Antibody Fv variants against a ComEA helix-hairpin-helix repeat protein

Target, a competence protein ComEA from Alteromonadaceae, or possibly one domain of it: MKKLKYLILSAALVSGCAFMPAQAAETAPKEVMTQAFEAKLDINKASAEELTALPGVGMKKAAEIVKFRELNGNFKSVDELVNVKGIGVKMVAKISGLVKV

Starting Fv: VH: EVQLVQSGAEVKKPGSSVKVSCKASGGSISDVAISWVRQAPGQGLEWMGAIIPRLGTINYAQKFQGRVTITADESTSTAYMELSSLRSEDTAVYYCARHLDSGGALEYWGQGTLVTVSS VL: NFMLTQPHSVSESPGKTVTISCTRSSGSSGVFYVQWYQQRPGSAPTTVIYEDSKRPSGVPDRFSGSIDSSSNSASLTISGLKTEDEADYYCQSAFGGPLRVIFGGGTKLTVL

Backbone model:
Amino acid sequence: MKKLKYLILSAALVSGCAFMPAQAAETAPKEVMTQAFEAKLDINKASAEELTALPGVGMKKAAEIVKFRELNGNFKSVDELVNVKGIGVKMVAKISGLVKV
Amino acid sequence: EVQLVQSGAEVKKPGSSVKVSCKASGGSISDVAISWVRQAPGQGLEWMGAIIPRLGTINYAQKFQGRVTITADESTSTAYMELSSLRSEDTAVYYCARHLDSGGALEYWGQGTLVTVSS
Amino acid sequence: NFMLTQPHSVSESPGKTVTISCTRSSGSSGVFYVQWYQQRPGSAPTTVIYEDSKRPSGVPDRFSGSIDSSSNSASLTISGLKTEDEADYYCQSAFGGPLRVIFGGGTKLTVL
């Protein structure tokens, strides 16, 4: 599970506790990272931090993705990631199902 | 270690098509990028297009769009380039080249295939 | 629209140093790597510099590559010139779209 964690705190009912704080109905603070990957990450909108959620993409590669789209314009296809410094065919094949344009 | 071996020279008439093969030894072509580059006599290098079989990526230079078809047969580790509606200006040596995984370099080149279009 | 401009020819004496320029007409040079190829007559090109400044195995260290982002340019420098260095040299880079490659016009190096 990667970073972009969304916690949906369903009201897990602890009935019988008179001190259950109103916060017991709050969404848990994290953990919908699985959902973020199922919803595919938009490489034209994602921040460098969000891009590091991708397997094999560290801060250096994430910065190169952002630099590429800022200086060269938005990606027109996921495959264009092969032009990003430090990102090759094998990495794009690994992450192509997790990203969109 | 990797070698790219291309099909032999061809002489063609204007209006016909040519299909050049490029067989890779020493590995699969499934997750590599293969480019096609041509060079007319006394001229520079001209990129025609590329394929990444694993990603299903095929991209053509605008000049050749509609006349070039690039394909790959992963079971034989062979890439193909077909150029249709040949003209005398298409007389050139045609190279296949394998990209380095990242960075855009064309690391391994085939020996070249001379295609002569006689008018 | 992208062009890579090289001098048509350069010449220099054995033992000396030559520099071949490659200037990008538009776009940011900091986004894309530059490669350099050597081509002798009748032969396929071979890589002498990739990723701006790296040498493949077997390429002598007298070949070096550099980038000048302020002038949107790259340079191939060959020191200690030998007669076997006489060849055509092409720079290569990329532009938008997956795997889209562009070459410079080529530079004929003569070693006299």

The site on the target takes in helical residues Phe68, Leu71, Asn72, Asp79, Glu80, Val82 and Asn83, nearby Ser77, the loop from Lys85 to Gly88, and a following helix bearing Val89, Lys90, Val92 and Ala93. The binder's heavy chain (HC) mainly faces that last helix and target Asp79, while its light chain (LC) covers the earlier helices and target Lys85. Numbering is sequential along each chain.

All structures and binding effects here are computed estimates, and none has been tested by experiment. Each variant is built on and compared with the baseline, the best design so far.

Variant 1. HC Ser102, in CDR-H3, only grazes target Ile87 and Gly88. Relative to the starting baseline, Ser102 to Thr is predicted to favor complex formation. The threonine rests against target Gly86 and Ile87, and close contact with target Asp79 shifts from HC Thr57 to HC Leu55, though Thr57 keeps its hydrogen bond. The added methyl group probably fills a small space beside the loop. Thr102 enters the baseline.

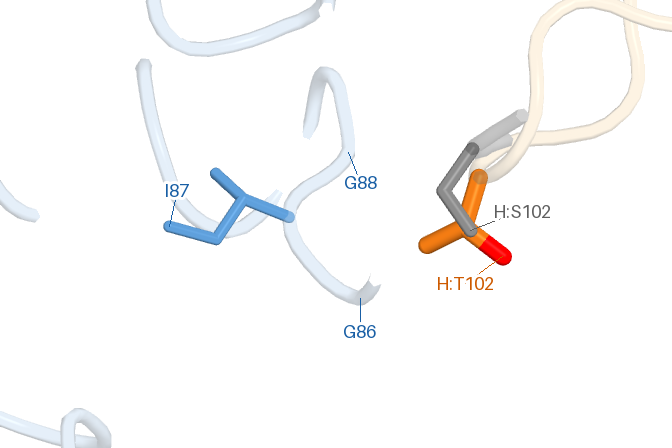
HC Ser102 to Thr beside target Gly86, Ile87 and Gly88, with the old binder overlaid on the new pose, the old side chain gray, the new one orange and the target blue. Only one of the repeated predictions is pictured each time, with dashes for its possible hydrogen bonds; the description keeps to bonds found in a majority of the models.

Variant 2. HC Asp31, a CDR-H1 residue lying against target Lys90, is changed to Ile. The computed outcome for binding is a decline. Isoleucine still reaches Lys90, but HC Leu55 loses target Asp79 and HC Thr102 loses target Gly86. A negative charge likely suits the neighboring lysine better than a hydrocarbon does.

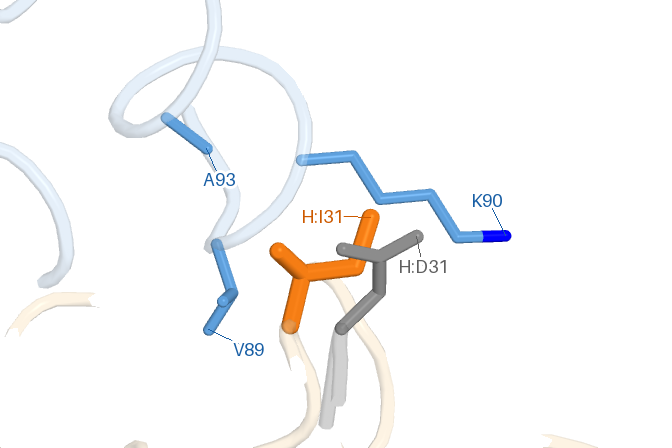
HC Asp31 to Ile, with target Val89, Lys90 and Ala93.

Variant 3. LC Tyr33, in CDR-L1, lies against target Lys85. After Tyr33 to Leu, the binder is expected to hold the target more loosely than the baseline does. Leucine hardly reaches Lys85, and the loop's contacts shift. LC Gly30 and Val31 gain backbone hydrogen bonds to target Leu71 and Asn72, respectively, while Gly30 loses its bond to Lys85 and LC Phe32 leaves target Phe68 and Asn72. An aromatic ring may support the lysine in a way that leucine cannot.

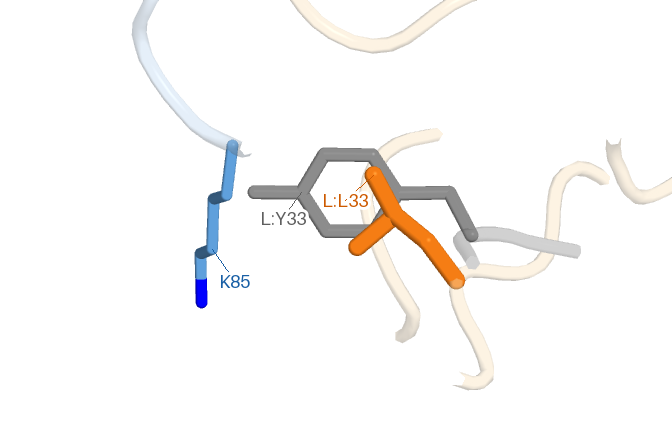
LC Tyr33 to Leu, with target Lys85.

Variant 4. HC Ala33 to Tyr is combined with HC Leu55 to Lys. Ala33, in CDR-H1, brushes target Val89, and Leu55, in CDR-H2, contacts target Asp79, Val92 and Ala93. In the model, this looks like a worse binder than the baseline. The tyrosine meets Val89 and the lysine forms a salt bridge with Asp79, but the nonpolar contacts with Val92 and Ala93 disappear, as does the HC Thr57 hydrogen bond. These losses may outweigh the salt bridge, although neither substitution is tested alone.

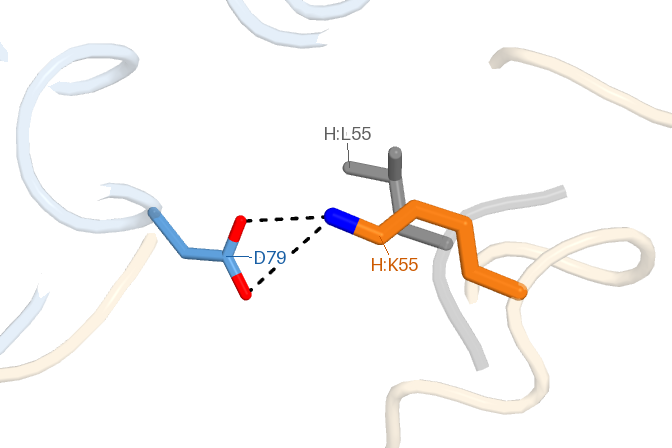
HC Leu55 to Lys near target Asp79, with the old binder overlaid on the new pose.

Variant 5. The substitutions are HC Thr57 to Lys, in CDR-H2, and LC Tyr33 to Arg. The threonine hydrogen-bonds to target Asp79, and the tyrosine supports target Lys85. Predicted affinity declines sharply. The complex cannot be modeled reliably, so the new contacts are unknown. Arginine might repel Lys85, and lysine might be too long to replace the threonine.

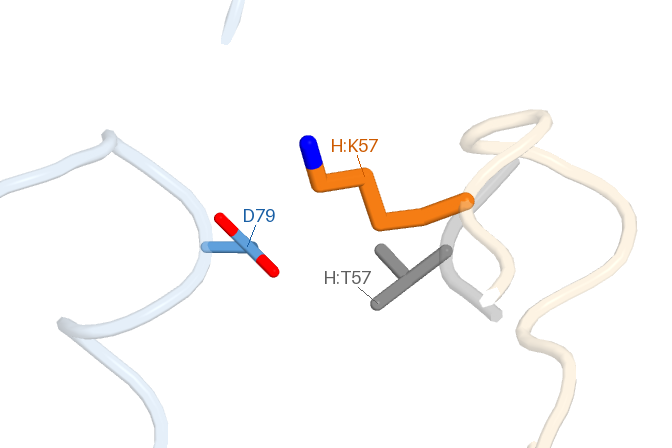
HC Thr57 to Lys, with target Asp79.

Variant 6. HC Ile52 to Leu and HC Leu55 to Trp both alter CDR-H2, where Ile52 touches target Val89 and Leu55 spans target Asp79, Val92 and Ala93. The variant is predicted to bind less strongly. Leu52 keeps the Val89 contact, but Trp55 retains only Ala93, and HC Thr102 comes away from target Gly86 and Ile87. The indole may be too bulky for this patch, though its effect cannot be separated from that of Leu52.

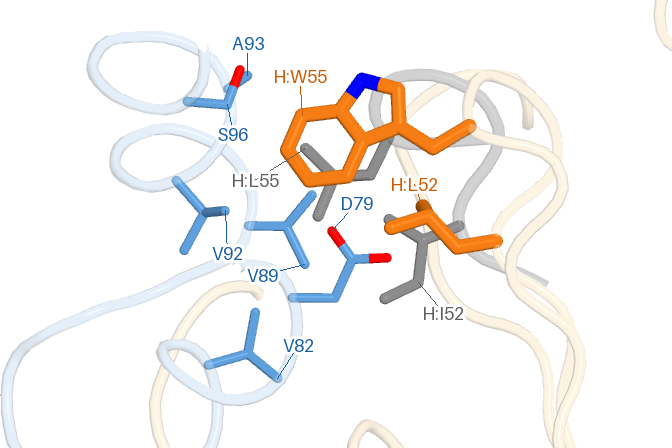
HC Ile52 to Leu and HC Leu55 to Trp, with target residues including Asp79, Val89, Val92 and Ala93.

Variant 7. HC Leu55 to Asp is paired with LC Ser28 to Met. The leucine sits against target Asp79, Val92 and Ala93, and the CDR-L1 serine against target Leu71. Relative to the baseline, the pair is computed to strongly disfavor complex formation. Asp55 puts a negative charge close to Asp79, Met28 finds no lasting partner, and LC Leu99 loses its backbone hydrogen bond to target Asn83. Charge repulsion is a plausible contributor, but either substitution could be costly.

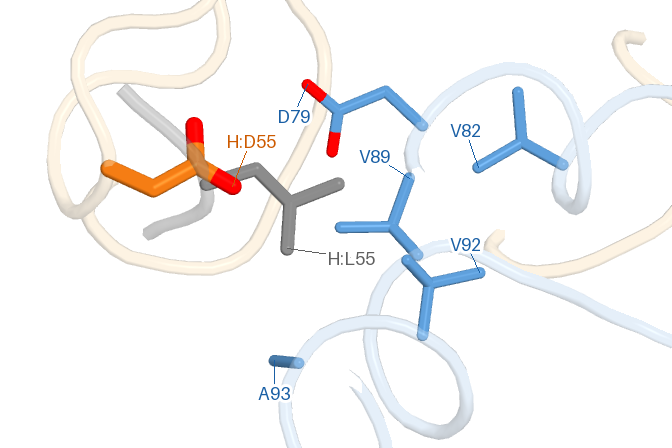
HC Leu55 to Asp, with target Asp79, Val82, Val89, Val92 and Ala93.

Variant 8. LC Pro98, in CDR-L3, nestles against target Asp79 and Glu80 and is changed to Tyr. The predicted outcome for binding is a large decline. Tyrosine keeps those contacts and adds target Val82, while HC Leu55 loses Asp79 and HC Thr102 loses target Gly86. Proline's compact, rigid ring may shape the loop, and a large replacement may also nudge the heavy chain out of place.

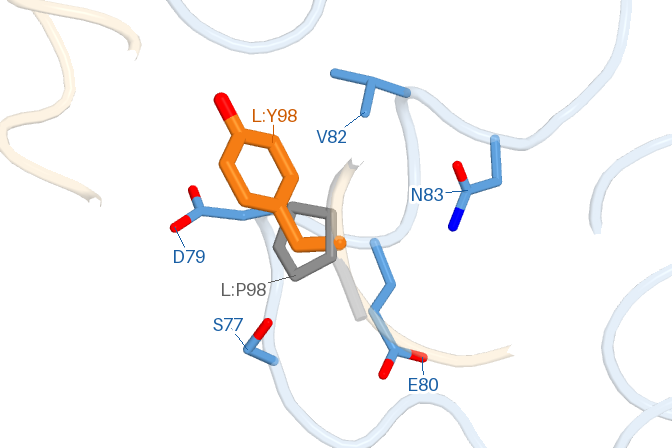
LC Pro98 to Tyr, with target Ser77, Asp79, Glu80, Val82 and Asn83.

Variant 9. LC Ser29, in CDR-L1, has no persistent contact with the target. After Ser29 to Ile, the binder is predicted to hold the target more tightly than the baseline does. Isoleucine makes no lasting contact either, so the contacts do not explain the gain. Ile29 is carried forward with HC Thr102.

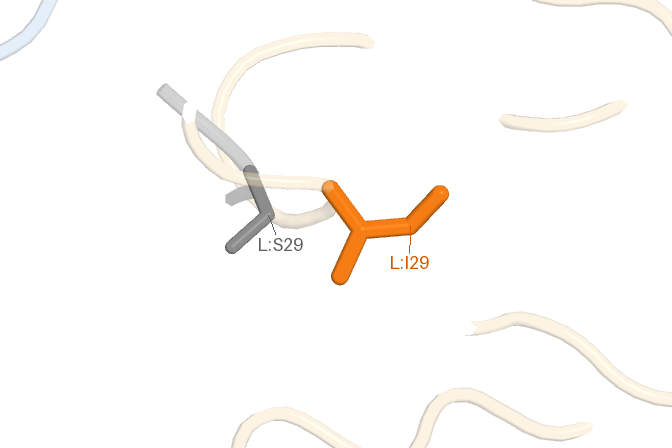
LC Ser29 to Ile, with no target residue near enough to be drawn.

Variant 10. LC Pro98 to Tyr is now made on the updated baseline, where the proline still meets target Asp79 and Glu80. The modeled variant looks like a far worse binder. This time tyrosine contacts only Asp79, and HC Thr102 loses a contact that it makes with target Gly88 in this baseline. The same result on both backgrounds suggests that tyrosine fits this position poorly.

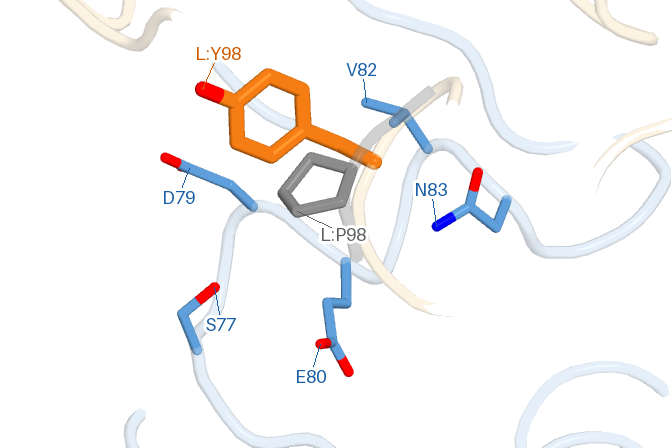
LC Pro98 to Tyr, shown among target Ser77, Asp79, Glu80, Val82 and Asn83.

Variant 11. HC Thr57 to Arg accompanies LC Asp52 to Gln. The threonine hydrogen-bonds to target Asp79, and the CDR-L2 aspartate forms a salt bridge with target Lys85. Computed affinity falls steeply. Arginine lies against Asp79 without the hydrogen bond, and glutamine only skims Lys85. The loss of either polar interaction, or both, could account for the drop.

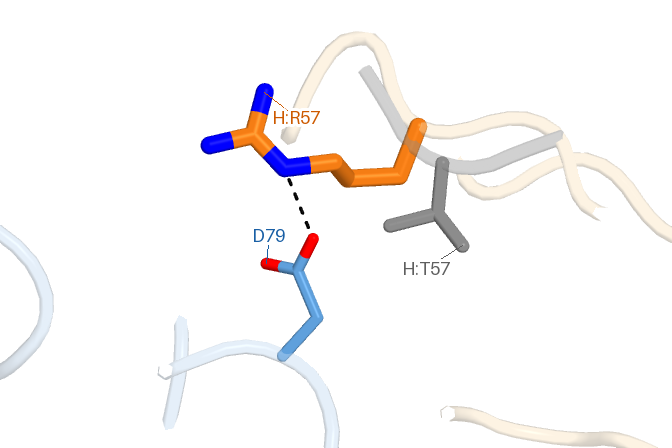
HC Thr57 to Arg, with target Asp79.

Variant 12. The substitution is HC Asp101 to Trp, in CDR-H3. The aspartate contacts target Gly88 and Lys90, its side chain hydrogen-bonds to the backbone of target Val89 and Lys90, and its own backbone bonds to that of Val89. The variant is expected to bind much less strongly. Tryptophan makes only glancing contact with target Ile87 through Val89, the hydrogen bonds vanish, and HC Thr102 leaves the target loop. The carboxylate probably caps exposed backbone NH groups at the start of the target helix, which an indole cannot do.

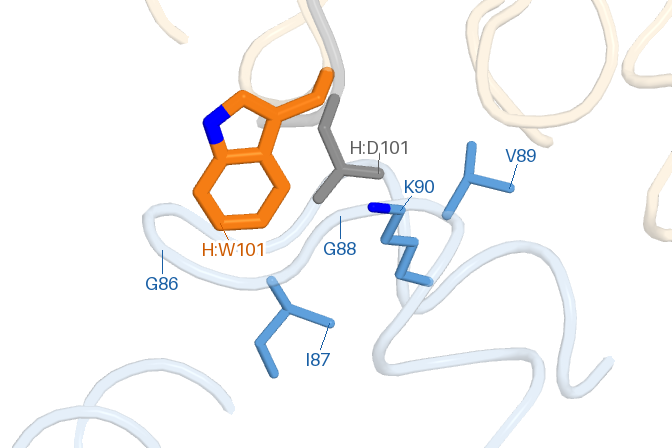
HC Asp101 to Trp, with target Gly86 through Lys90.

Variant 13. HC Thr102 lies along target Gly86, Ile87 and Gly88. Relative to the baseline, Thr102 to Trp is predicted to heavily disfavor complex formation. No dependable binding arrangement emerges from which to read contacts. The binder may approach this glycine-rich loop too closely to leave room for tryptophan.

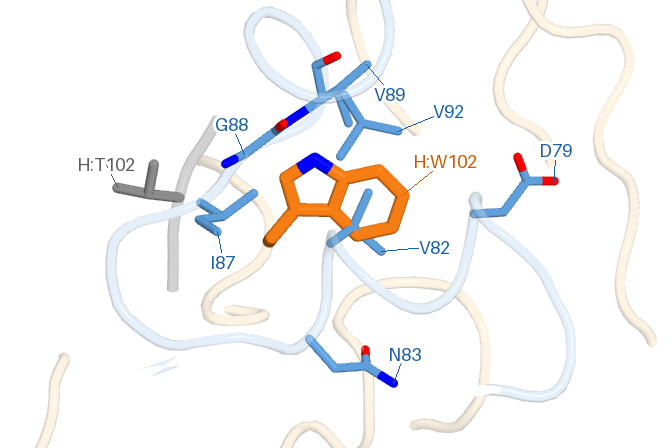
HC Thr102 to Trp overlaid on the earlier design's pose, with target residues including Ile87, Gly88 and Val89.

Variant 14. HC Thr102, against the same stretch of target loop, is changed to Phe. The modeled outcome for binding is a steep decline. Phenylalanine still touches target Gly86 through Gly88, but neighboring HC Asp101 loses Gly88 and its side-chain hydrogen bonds to the backbone of target Val89 and Lys90. The ring likely displaces the aspartate. Taken with Ser and Trp, this suggests a space of about threonine's size.

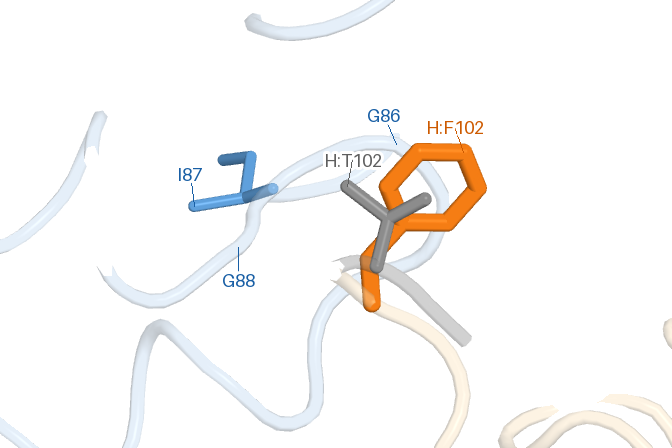
HC Thr102 to Phe, with target Gly86, Ile87 and Gly88.

Variant 15. LC Pro98 rests against target Asp79 and Glu80. After Pro98 to Ser, the binder is expected to grip the target more loosely than the baseline does. Serine hydrogen-bonds to the Asp79 side chain and to the backbone of both residues, and HC Thr57 gains close contact with Asp79. The new bonds apparently do not make up for proline's shape and rigidity, though the small serine costs less than tyrosine.

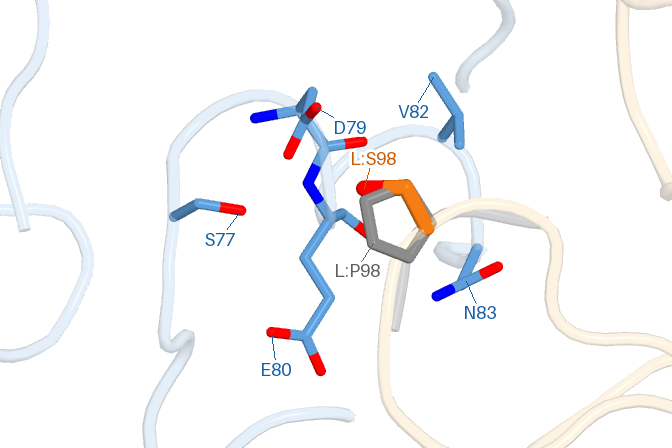
LC Pro98 to Ser, with target Ser77, Asp79, Glu80, Val82 and Asn83.

Variant 16. LC Ala94 to Leu and LC Phe95 to Glu are made together in CDR-L3. The alanine has no regular target contact, and the phenylalanine just brushes target Asn83. By prediction, this looks like a better binder than the baseline. Leu94 now presses against Asn83, while Glu95 remains at its fringe. The added contact may explain the gain, but neither substitution is isolated. Both are kept.

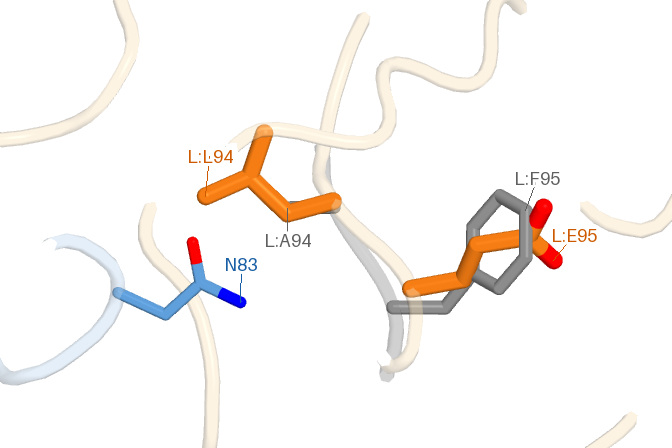
LC Ala94 to Leu and LC Phe95 to Glu, with target Asn83.

Variant 16 is the best design overall, carrying HC Ser102 to Thr, LC Ser29 to Ile, LC Ala94 to Leu and LC Phe95 to Glu. It is predicted to bind far better than the starting Fv, and its interface is modeled with confidence.

Final Fv: VH: EVQLVQSGAEVKKPGSSVKVSCKASGGSISDVAISWVRQAPGQGLEWMGAIIPRLGTINYAQKFQGRVTITADESTSTAYMELSSLRSEDTAVYYCARHLDTGGALEYWGQGTLVTVSS VL: NFMLTQPHSVSESPGKTVTISCTRSSGSIGVFYVQWYQQRPGSAPTTVIYEDSKRPSGVPDRFSGSIDSSSNSASLTISGLKTEDEADYYCQSLEGGPLRVIFGGGTKLTVL

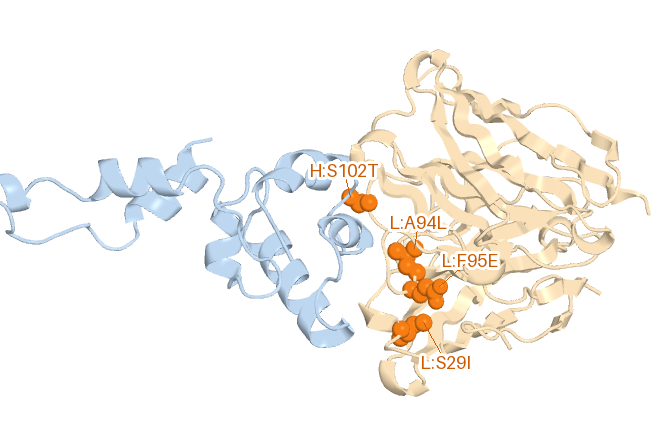
The whole final complex, with the target pale blue, the binder pale orange and the side chains that differ from the start as orange spheres.

Against this target, the predictions favor a close fit from small CDR-H3 side chains: aspartate at HC 101 to bond with the backbone of target Val89 and Lys90, and threonine at HC 102 against the preceding loop. Around them, they favor acidic HC Asp31 beside target Lys90, medium aliphatic HC Ile52 and Leu55 over target Val89, Val92 and Ala93, and short, polar HC Thr57 at target Asp79. The evidence for these CDR-H2 positions comes only from paired substitutions.

On the light chain, the predictions favor aromatic LC Tyr33, and possibly acidic LC Asp52, at target Lys85, along with rigid LC Pro98 at target Asp79 and Glu80. LC Leu94 with Glu95 is preferred near target Asn83, and LC Ile29 helps without a steady contact. LC Val31 and Phe32 cover target Phe68, and the backbone of LC Gly97 and Leu99 bonds to target Asn83, though no variant tests these positions. The models argue against large aromatics at HC 101, HC 102 and LC 98, and against trading a snug existing contact for a new salt bridge or hydrogen bond.